# Side-chain changes in an antibody Fv directed at a DUF961 protein

The target was a DUF961 domain-containing protein from Bacilli. Its modelled binding site lay mainly on strands and loops, where exposed hydrophobic side chains sat among charged ones.

Target sequence: MKITMTEAVVKESFGDILYIGCEVKREYDRELPELERPIKSATVTVGAEKYDKSIEIKLEADEKGAIHLPNVKKFAKVKMTDFIYDPKAKANTFSGGDSGETTAWGTLNENFTATTVQAVNPADKLADENGEKNK

Starting Fv: VH: EVQLVESGAEVKKPGSSVKVSCKASGYNLMFYLIHWVRQAPGQGLEWMGGILFSYGSKYYAQKFQGRVTITADESTSTAYMELSSLRSEDTAVYYCARSFGSSPSKMDVWGQGTTVTVSS VL: QSALTQPASVSGSLGQSVTISCTGTSSDIGGVNGVSWYQQHPGKAPNLMIYETTRSSGVSNRFSGSKSGNTASLTISGLQAEDEADYYCSSADDNNRVVFGGGTKLTVL

Co-folded model of the target and the binder:
Amino acid sequence: MKITMTEAVVKESFGDILYIGCEVKREYDRELPELERPIKSATVTVGAEKYDKSIEIKLEADEKGAIHLPNVKKFAKVKMTDFIYDPKAKANTFSGGDSGETTAWGTLNENFTATTVQAVNPADKLADENGEKNK
Amino acid sequence: EVQLVESGAEVKKPGSSVKVSCKASGYNLMFYLIHWVRQAPGQGLEWMGGILFSYGSKYYAQKFQGRVTITADESTSTAYMELSSLRSEDTAVYYCARSFGSSPSKMDVWGQGTTVTVSS
Amino acid sequence: QSALTQPASVSGSLGQSVTISCTGTSSDIGGVNGVSWYQQHPGKAPNLMIYETTRSSGVSNRFSGSKSGNTASLTISGLQAEDEADYYCSSADDNNRVVFGGGTKLTVL
């Protein structure tokens, strides 16, 4: 079940969100400069005030298929557009020991996606609106 | 419950150094600043500097630049402040406090304070 | 670095209101970082009362914070004896350097 993370929900559940960085993977094409190669995937790492782990957010392409990289200073306060939480619960079992009893436990895979990650304060933007952020 | 616990009181001679520790418990400080704030007897609060705990970014008040060193040890959840070339006017209570990295002045948890006395 | 400017003392009678001012510059109070207010009783660590307009958990709604330009204000209504304390404002500049006001002693008459 996908959960839409509105700004109000984010603020209440996570508090402020802090930009850490973005990992970009590009398609290989030795005939293009690295920055002109198509983006294969991009993952933003953020920190949250009310959450004790880093949060990895996979960037989704817009309706034209473009992935928009963040243009944000490290440690700046950020907000996300189309922010989706898609938790996947998985049941696990282990059967063993002399009794033959089954031990069961759950794991929760927390998947986050967004279309953009943007600075809350304009002063925290990097200056180049036409360039992709190198990472 | 988040707690910051500081090391015990210190009595130092002029010209020496002091190192105060601040141990965090009850919450992961990964994205938090740990600040050092001092208060001389009968005086106000004075910010000395801070460190973004897991990332090591350091910030110093201009007044203390060159005399204060702030460090962190993630494995023990402990921050340290070392003040060198001590003078009598460095006699104060030294507090540690935390704030989330995007809100530096929002210090929501404070240590109990460490009294440092500098006398001959 | 310059301390933020607060009055050294303010006073008010039980049940009245008092406002404590905190004046800085466009690089701190007037900037993008929030303003904090701390209460300190003798012998105790400071206690965060308000960040921006938001009260900390357990803080009475008699306490309110506001900002206009380079000046922040803490207003305490319905003064009670336990409100007698020292009050400090704080902000930060664009380089994460924190600054405190000089402090204001509130006396409840």

Binder residues are marked HC (heavy chain) or LC (light chain), and numbering is sequential along each chain. All structures and binding effects were computed and would need confirmation by experiment.

Each variant was made from and compared with the reference, meaning the best design up to that point, initially the starting Fv.

## HC Phe100Met

In predicted binding, the HC Phe100Met variant was severely impaired. In the reference, this CDR-H3 ring lay against target Asp16, Leu18, Ala48 and Glu49. With methionine, the Fv could not be placed reliably, suggesting that a flexible hydrophobic chain was no substitute for the flat ring.

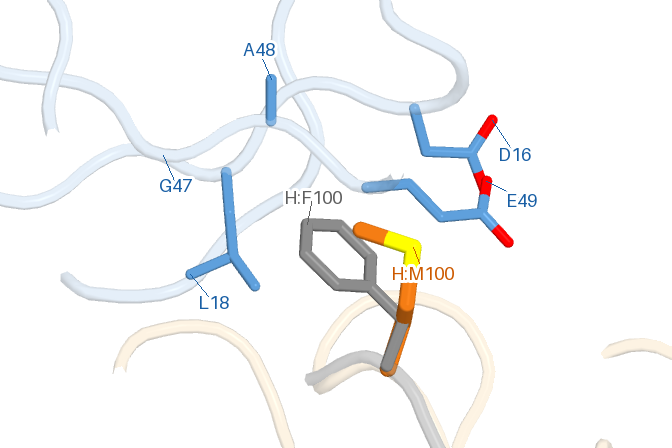
HC Phe100Met is overlaid on the reference pose, with the old side chain gray, the new one orange, and target residues including Leu18 and Glu49 blue. Here and below, any dashes link polar atoms that lie close in one sampled model; the text counts only contacts that most of the models share.

## HC Ser103Lys

HC Ser103Lys seemed neutral for modelled binding. This CDR-H3 position traded a hydrogen bond to target Asp16 for packing and a salt bridge with target Glu49, while HC Ser102 gained contact with Asp16. One polar interaction may have compensated for the other. Serine was retained.

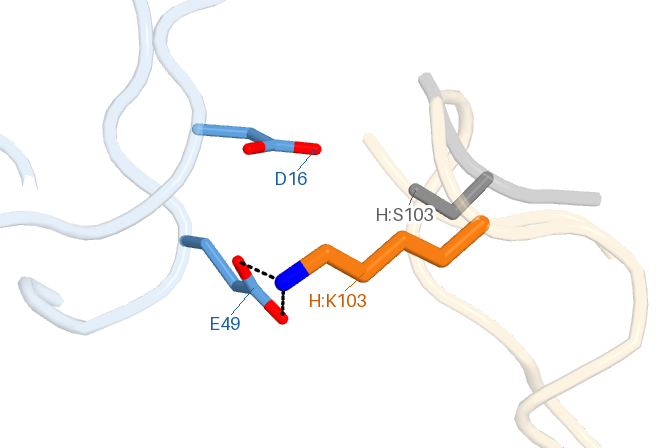
HC Ser103Lys is shown with target Asp16 and Glu49.

## HC Phe100Ser

HC Phe100Ser sharply lowered predicted affinity. No dependable binding arrangement emerged, probably because a small polar side chain could not cover target Leu18 and Ala48 as the ring had.

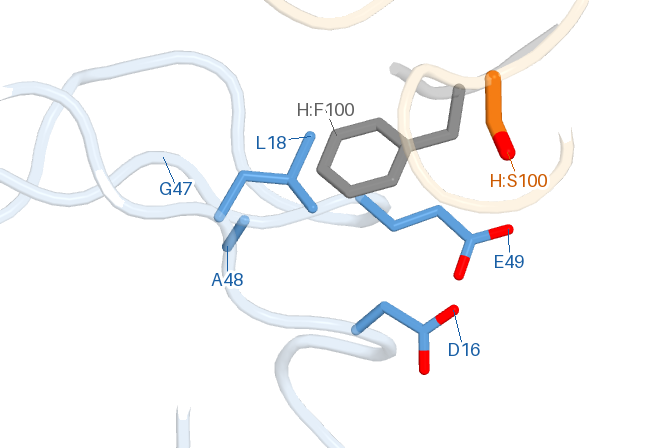
HC Phe100Ser is shown with target Asp16, Leu18, Ala48 and Glu49.

## HC Gly101Val

Computed binding was greatly weakened in the HC Gly101Val variant. The CDR-H3 glycine had only grazed target Leu18, yet valine left the complex without a trustworthy model. A branched side chain may have crowded the site or distorted the loop beside HC Phe100.

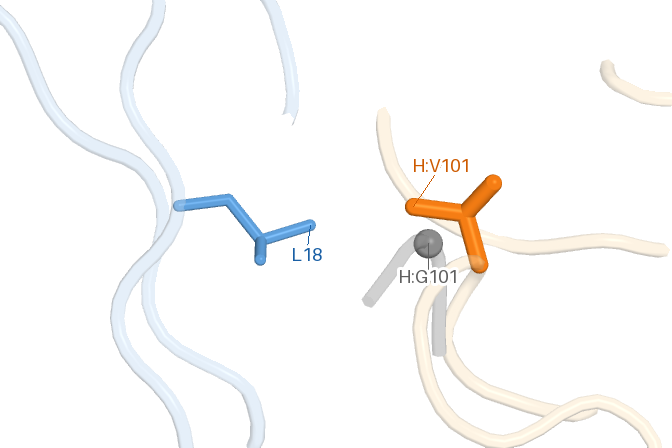
HC Gly101Val is shown beside target Leu18.

## HC Phe100Ala

HC Phe100Ala appeared to hurt predicted binding badly, and the placement of the Fv was uncertain. Although nonpolar, a methyl group presumably could not span the surface that the ring had covered between target Leu18 and Glu49. The starting Fv remained the reference.

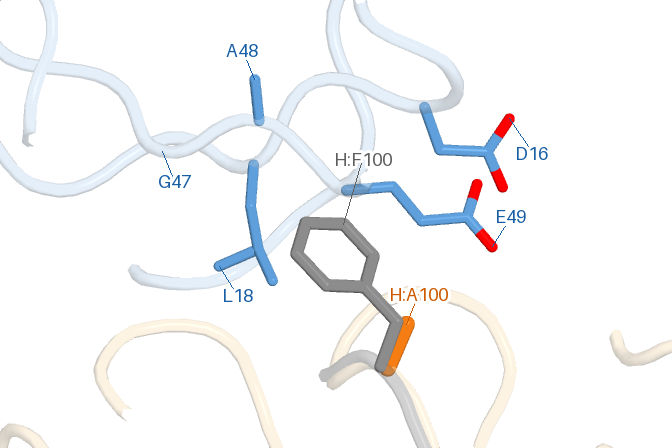
HC Phe100Ala is overlaid on the reference pose near target Leu18, Ala48 and Glu49.

## LC Val32Ser

LC Val32Ser raised predicted affinity and was carried forward. Both side chains at this CDR-L1 position rested against target Asn121, so the contacts did not explain the gain. A hydroxyl may have suited the neighbouring amide better than valine's branched hydrocarbon.

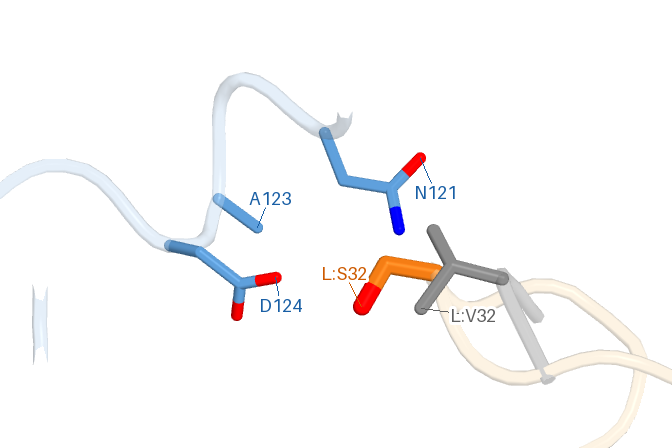
LC Val32Ser is shown with target Asn121, Ala123 and Asp124.

## HC Phe100Lys

The HC Phe100Lys variant was predicted to bind far less well than the new reference, and it yielded no credible complex. Although target Asp16 and Glu49 offered opposite charges, lysine probably could not replace the ring's packing over target Leu18.

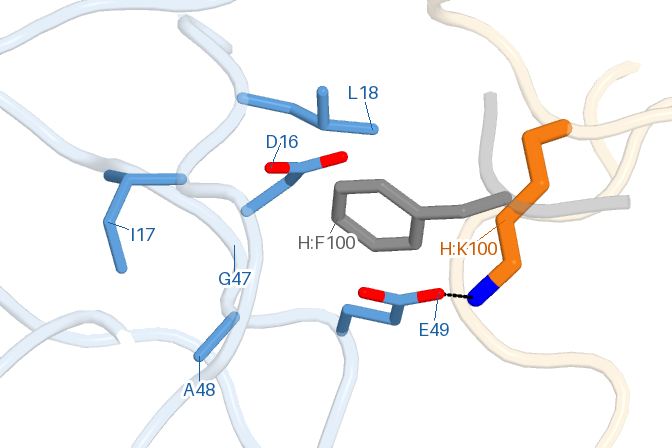
HC Phe100Lys is shown with target Asp16, Ile17, Leu18 and Glu49.

## HC Tyr55Phe

HC Tyr55Phe seemed to make little difference to computed binding and was not adopted. Either ring at this CDR-H2 position lay against target Ile20 and Phe75, suggesting that the tyrosine hydroxyl contributed little on this hydrophobic patch.

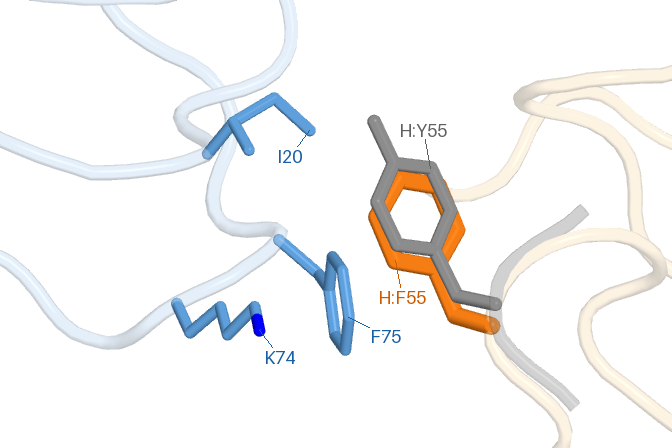
HC Tyr55Phe is shown with target Ile20, Lys74 and Phe75.

## HC Ser57Glu

HC Ser57Glu increased expected affinity and joined LC Val32Ser in the reference. The CDR-H2 serine had scarcely reached target Phe75, whereas glutamate packed against it. No salt bridge appeared, so the benefit may have come from the longer side chain's methylene groups meeting the ring.

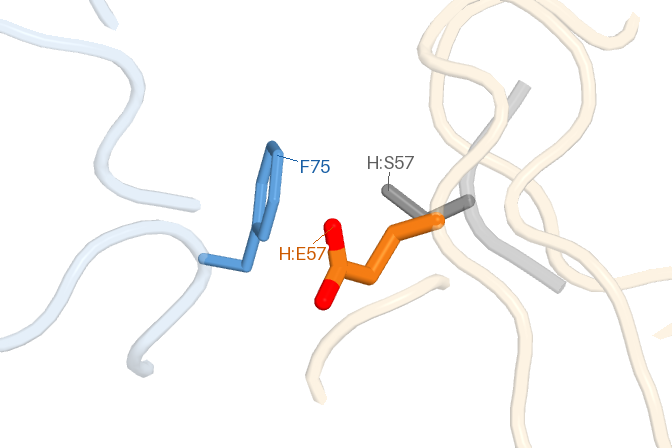
HC Ser57Glu is shown beside target Phe75.

## HC Ser103Phe

In modelled binding, the HC Ser103Phe variant was impaired. The ring contacted target Asp16 and Lys77 but gave up serine's hydrogen bond to Asp16. Since lysine had been tolerated, this position appeared to prefer a polar partner for the target's carboxylates.

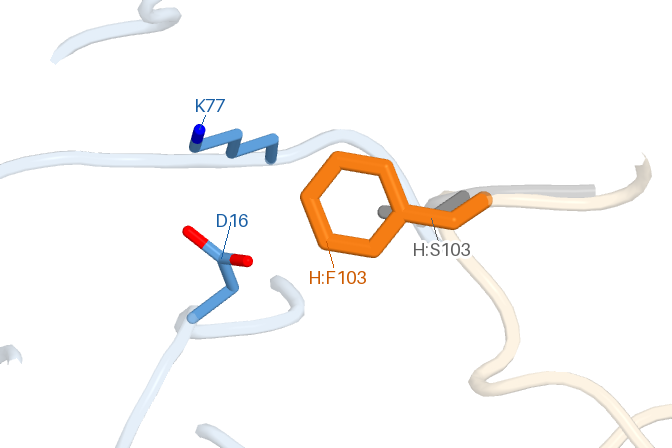
HC Ser103Phe is shown with target Asp16 and Lys77.

## HC Phe100Lys in the HC Glu57 background

Tried again, HC Phe100Lys still appeared highly damaging to predicted binding. Without the ring on target Leu18 and Ala48, there was again no reliable pose. The added CDR-H2 contact apparently could not compensate.

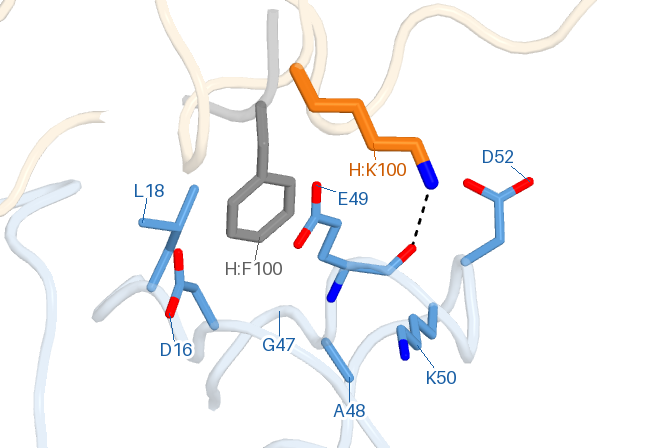
HC Phe100Lys is shown with target Asp16, Leu18, Glu49 and Asp52.

## HC Ser102His

HC Ser102His lowered computed affinity and was not kept. In the current reference, this CDR-H3 serine touched target Lys77. Histidine also reached target Asp16, Leu18 and Ala76, but LC Ser32 lost contact with target Asn121. The bulkier residue may have shifted the Fv, gaining local contacts at the light chain's expense.

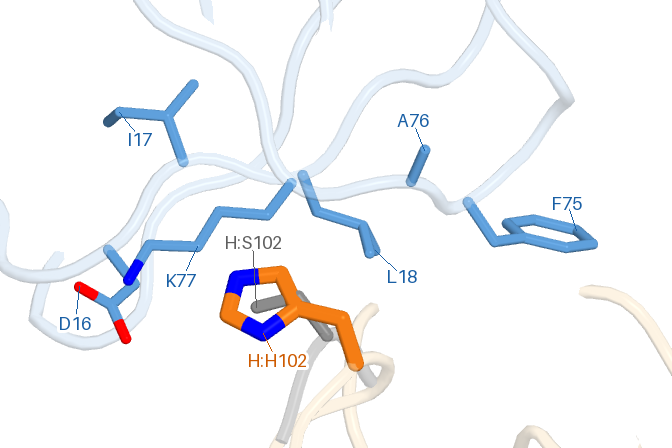
HC Ser102His is shown with target Asp16, Leu18, Ala76 and Lys77.

## HC Met30Gln

Predicted binding improved in the HC Met30Gln variant, which became the reference. The CDR-H1 methionine had only brushed target Asp52, and glutamine made no consistent target contact.

Elsewhere, HC Asn28 regained a hydrogen bond to the target Asp52 backbone that the starting Fv had made. HC Ser102 gained one to the target Ile17 backbone, along with packing against target Leu18, while HC Tyr27 lost its bond to the target Glu49 backbone. The benefit therefore seemed indirect, perhaps reflecting a small adjustment in how the loops sat.

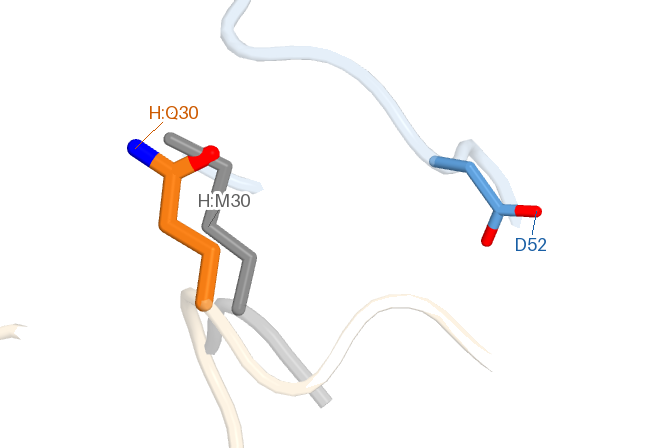
HC Met30Gln is shown with target Asp52.

## HC Asn28Gln, HC Ser102Ala and LC Ser32Tyr

Together, HC Asn28Gln, HC Ser102Ala and LC Ser32Tyr seemed to help modelled binding, and all three were kept. In CDR-H1, HC Gln28 lost the backbone hydrogen bond to target Asp52 and retained only a marginal contact. HC Ala102, lacking a hydroxyl, lost the bond to target Ile17 but stayed against target Leu18 and Lys77.

LC Tyr32 extended its position's contact from target Asn121 to the flanking Val120 and Pro122, and LC Asp94 in CDR-L3 gained a hydrogen bond to Asn121. The broader light-chain contact may have outweighed the lost bonds, but no variant isolated any of the three changes.

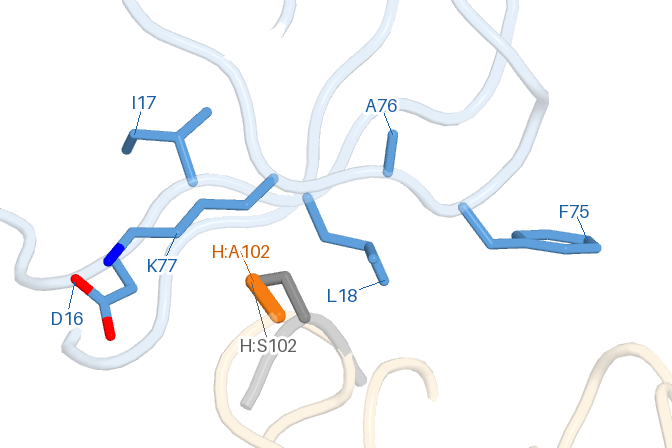
HC Ser102Ala is shown with target Ile17, Leu18 and Lys77.

## HC Gly101Leu

HC Gly101Leu greatly reduced predicted affinity, and glycine was retained. Leucine packed against target Leu18 and Phe75, which glycine had only skimmed. However, HC Phe31 lost contact with target Ser54, HC Tyr55 with target Ile20, and HC Glu57 with target Phe75. A hydrogen bond also appeared between LC Thr54 and target Lys11. As with valine, added bulk probably disturbed the fit of the surrounding loops.

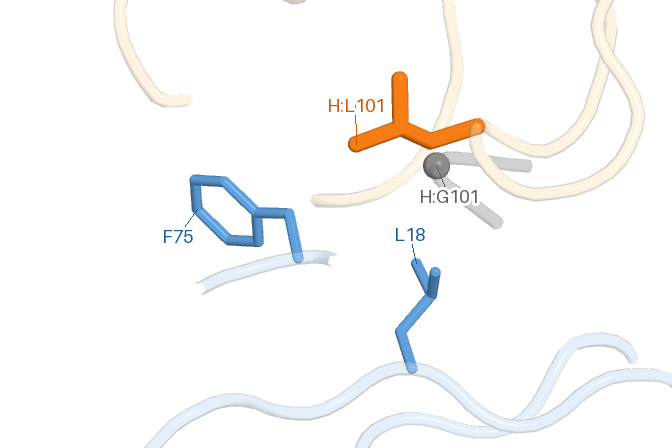
HC Gly101Leu is shown with target Leu18 and Phe75.

## Final design and the target's preferences

The best design carried HC Asn28Gln, Met30Gln, Ser57Glu and Ser102Ala, together with LC Val32Tyr. Its interface was modelled with confidence, and its predicted binding was far better than that of the starting Fv.

Final Fv: VH: EVQLVESGAEVKKPGSSVKVSCKASGYQLQFYLIHWVRQAPGQGLEWMGGILFSYGEKYYAQKFQGRVTITADESTSTAYMELSSLRSEDTAVYYCARSFGASPSKMDVWGQGTTVTVSS VL: QSALTQPASVSGSLGQSVTISCTGTSSDIGGYNGVSWYQQHPGKAPNLMIYETTRSSGVSNRFSGSKSGNTASLTISGLQAEDEADYYCSSADDNNRVVFGGGTKLTVL

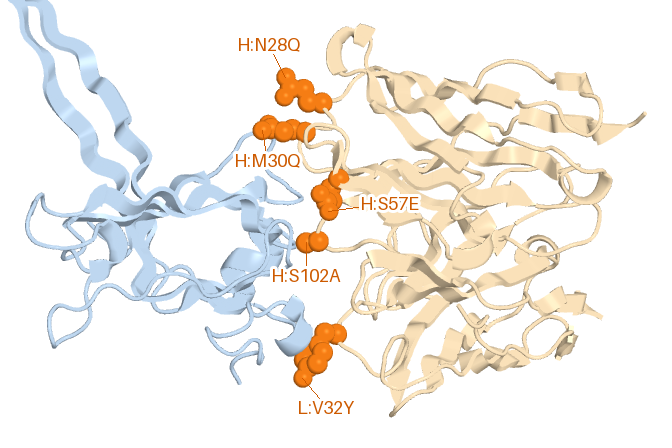
The final complex is shown with the target pale blue, the binder pale orange, and side chains that differ from the start as orange spheres.

The predictions favored a CDR-H3 with phenylalanine at HC 100, covering the target surface around Leu18 and Ala48, followed by glycine at HC 101 and a small residue at HC 102. Polar groups met the nearby acids, with HC Ser103 bonded to target Asp16 and HC Lys106 paired with target Glu49.

Around target Ile20 and Phe75, the models accepted tyrosine or phenylalanine at HC 55 and preferred glutamate's reach over serine's at HC 57. They also favored glutamine over methionine at HC 30 and, as part of a combined change, tyrosine at LC 32 against target Val120 to Pro122. HC Phe31, Tyr32, Leu52 and Lys106 contributed contacts but were never varied.

The changes to avoid, by these predictions, were replacement of the HC Phe100 ring, added bulk at HC 101 or 102, and a nonpolar ring at HC 103. Extra local contacts brought no predicted benefit when they came with such bulk in CDR-H3.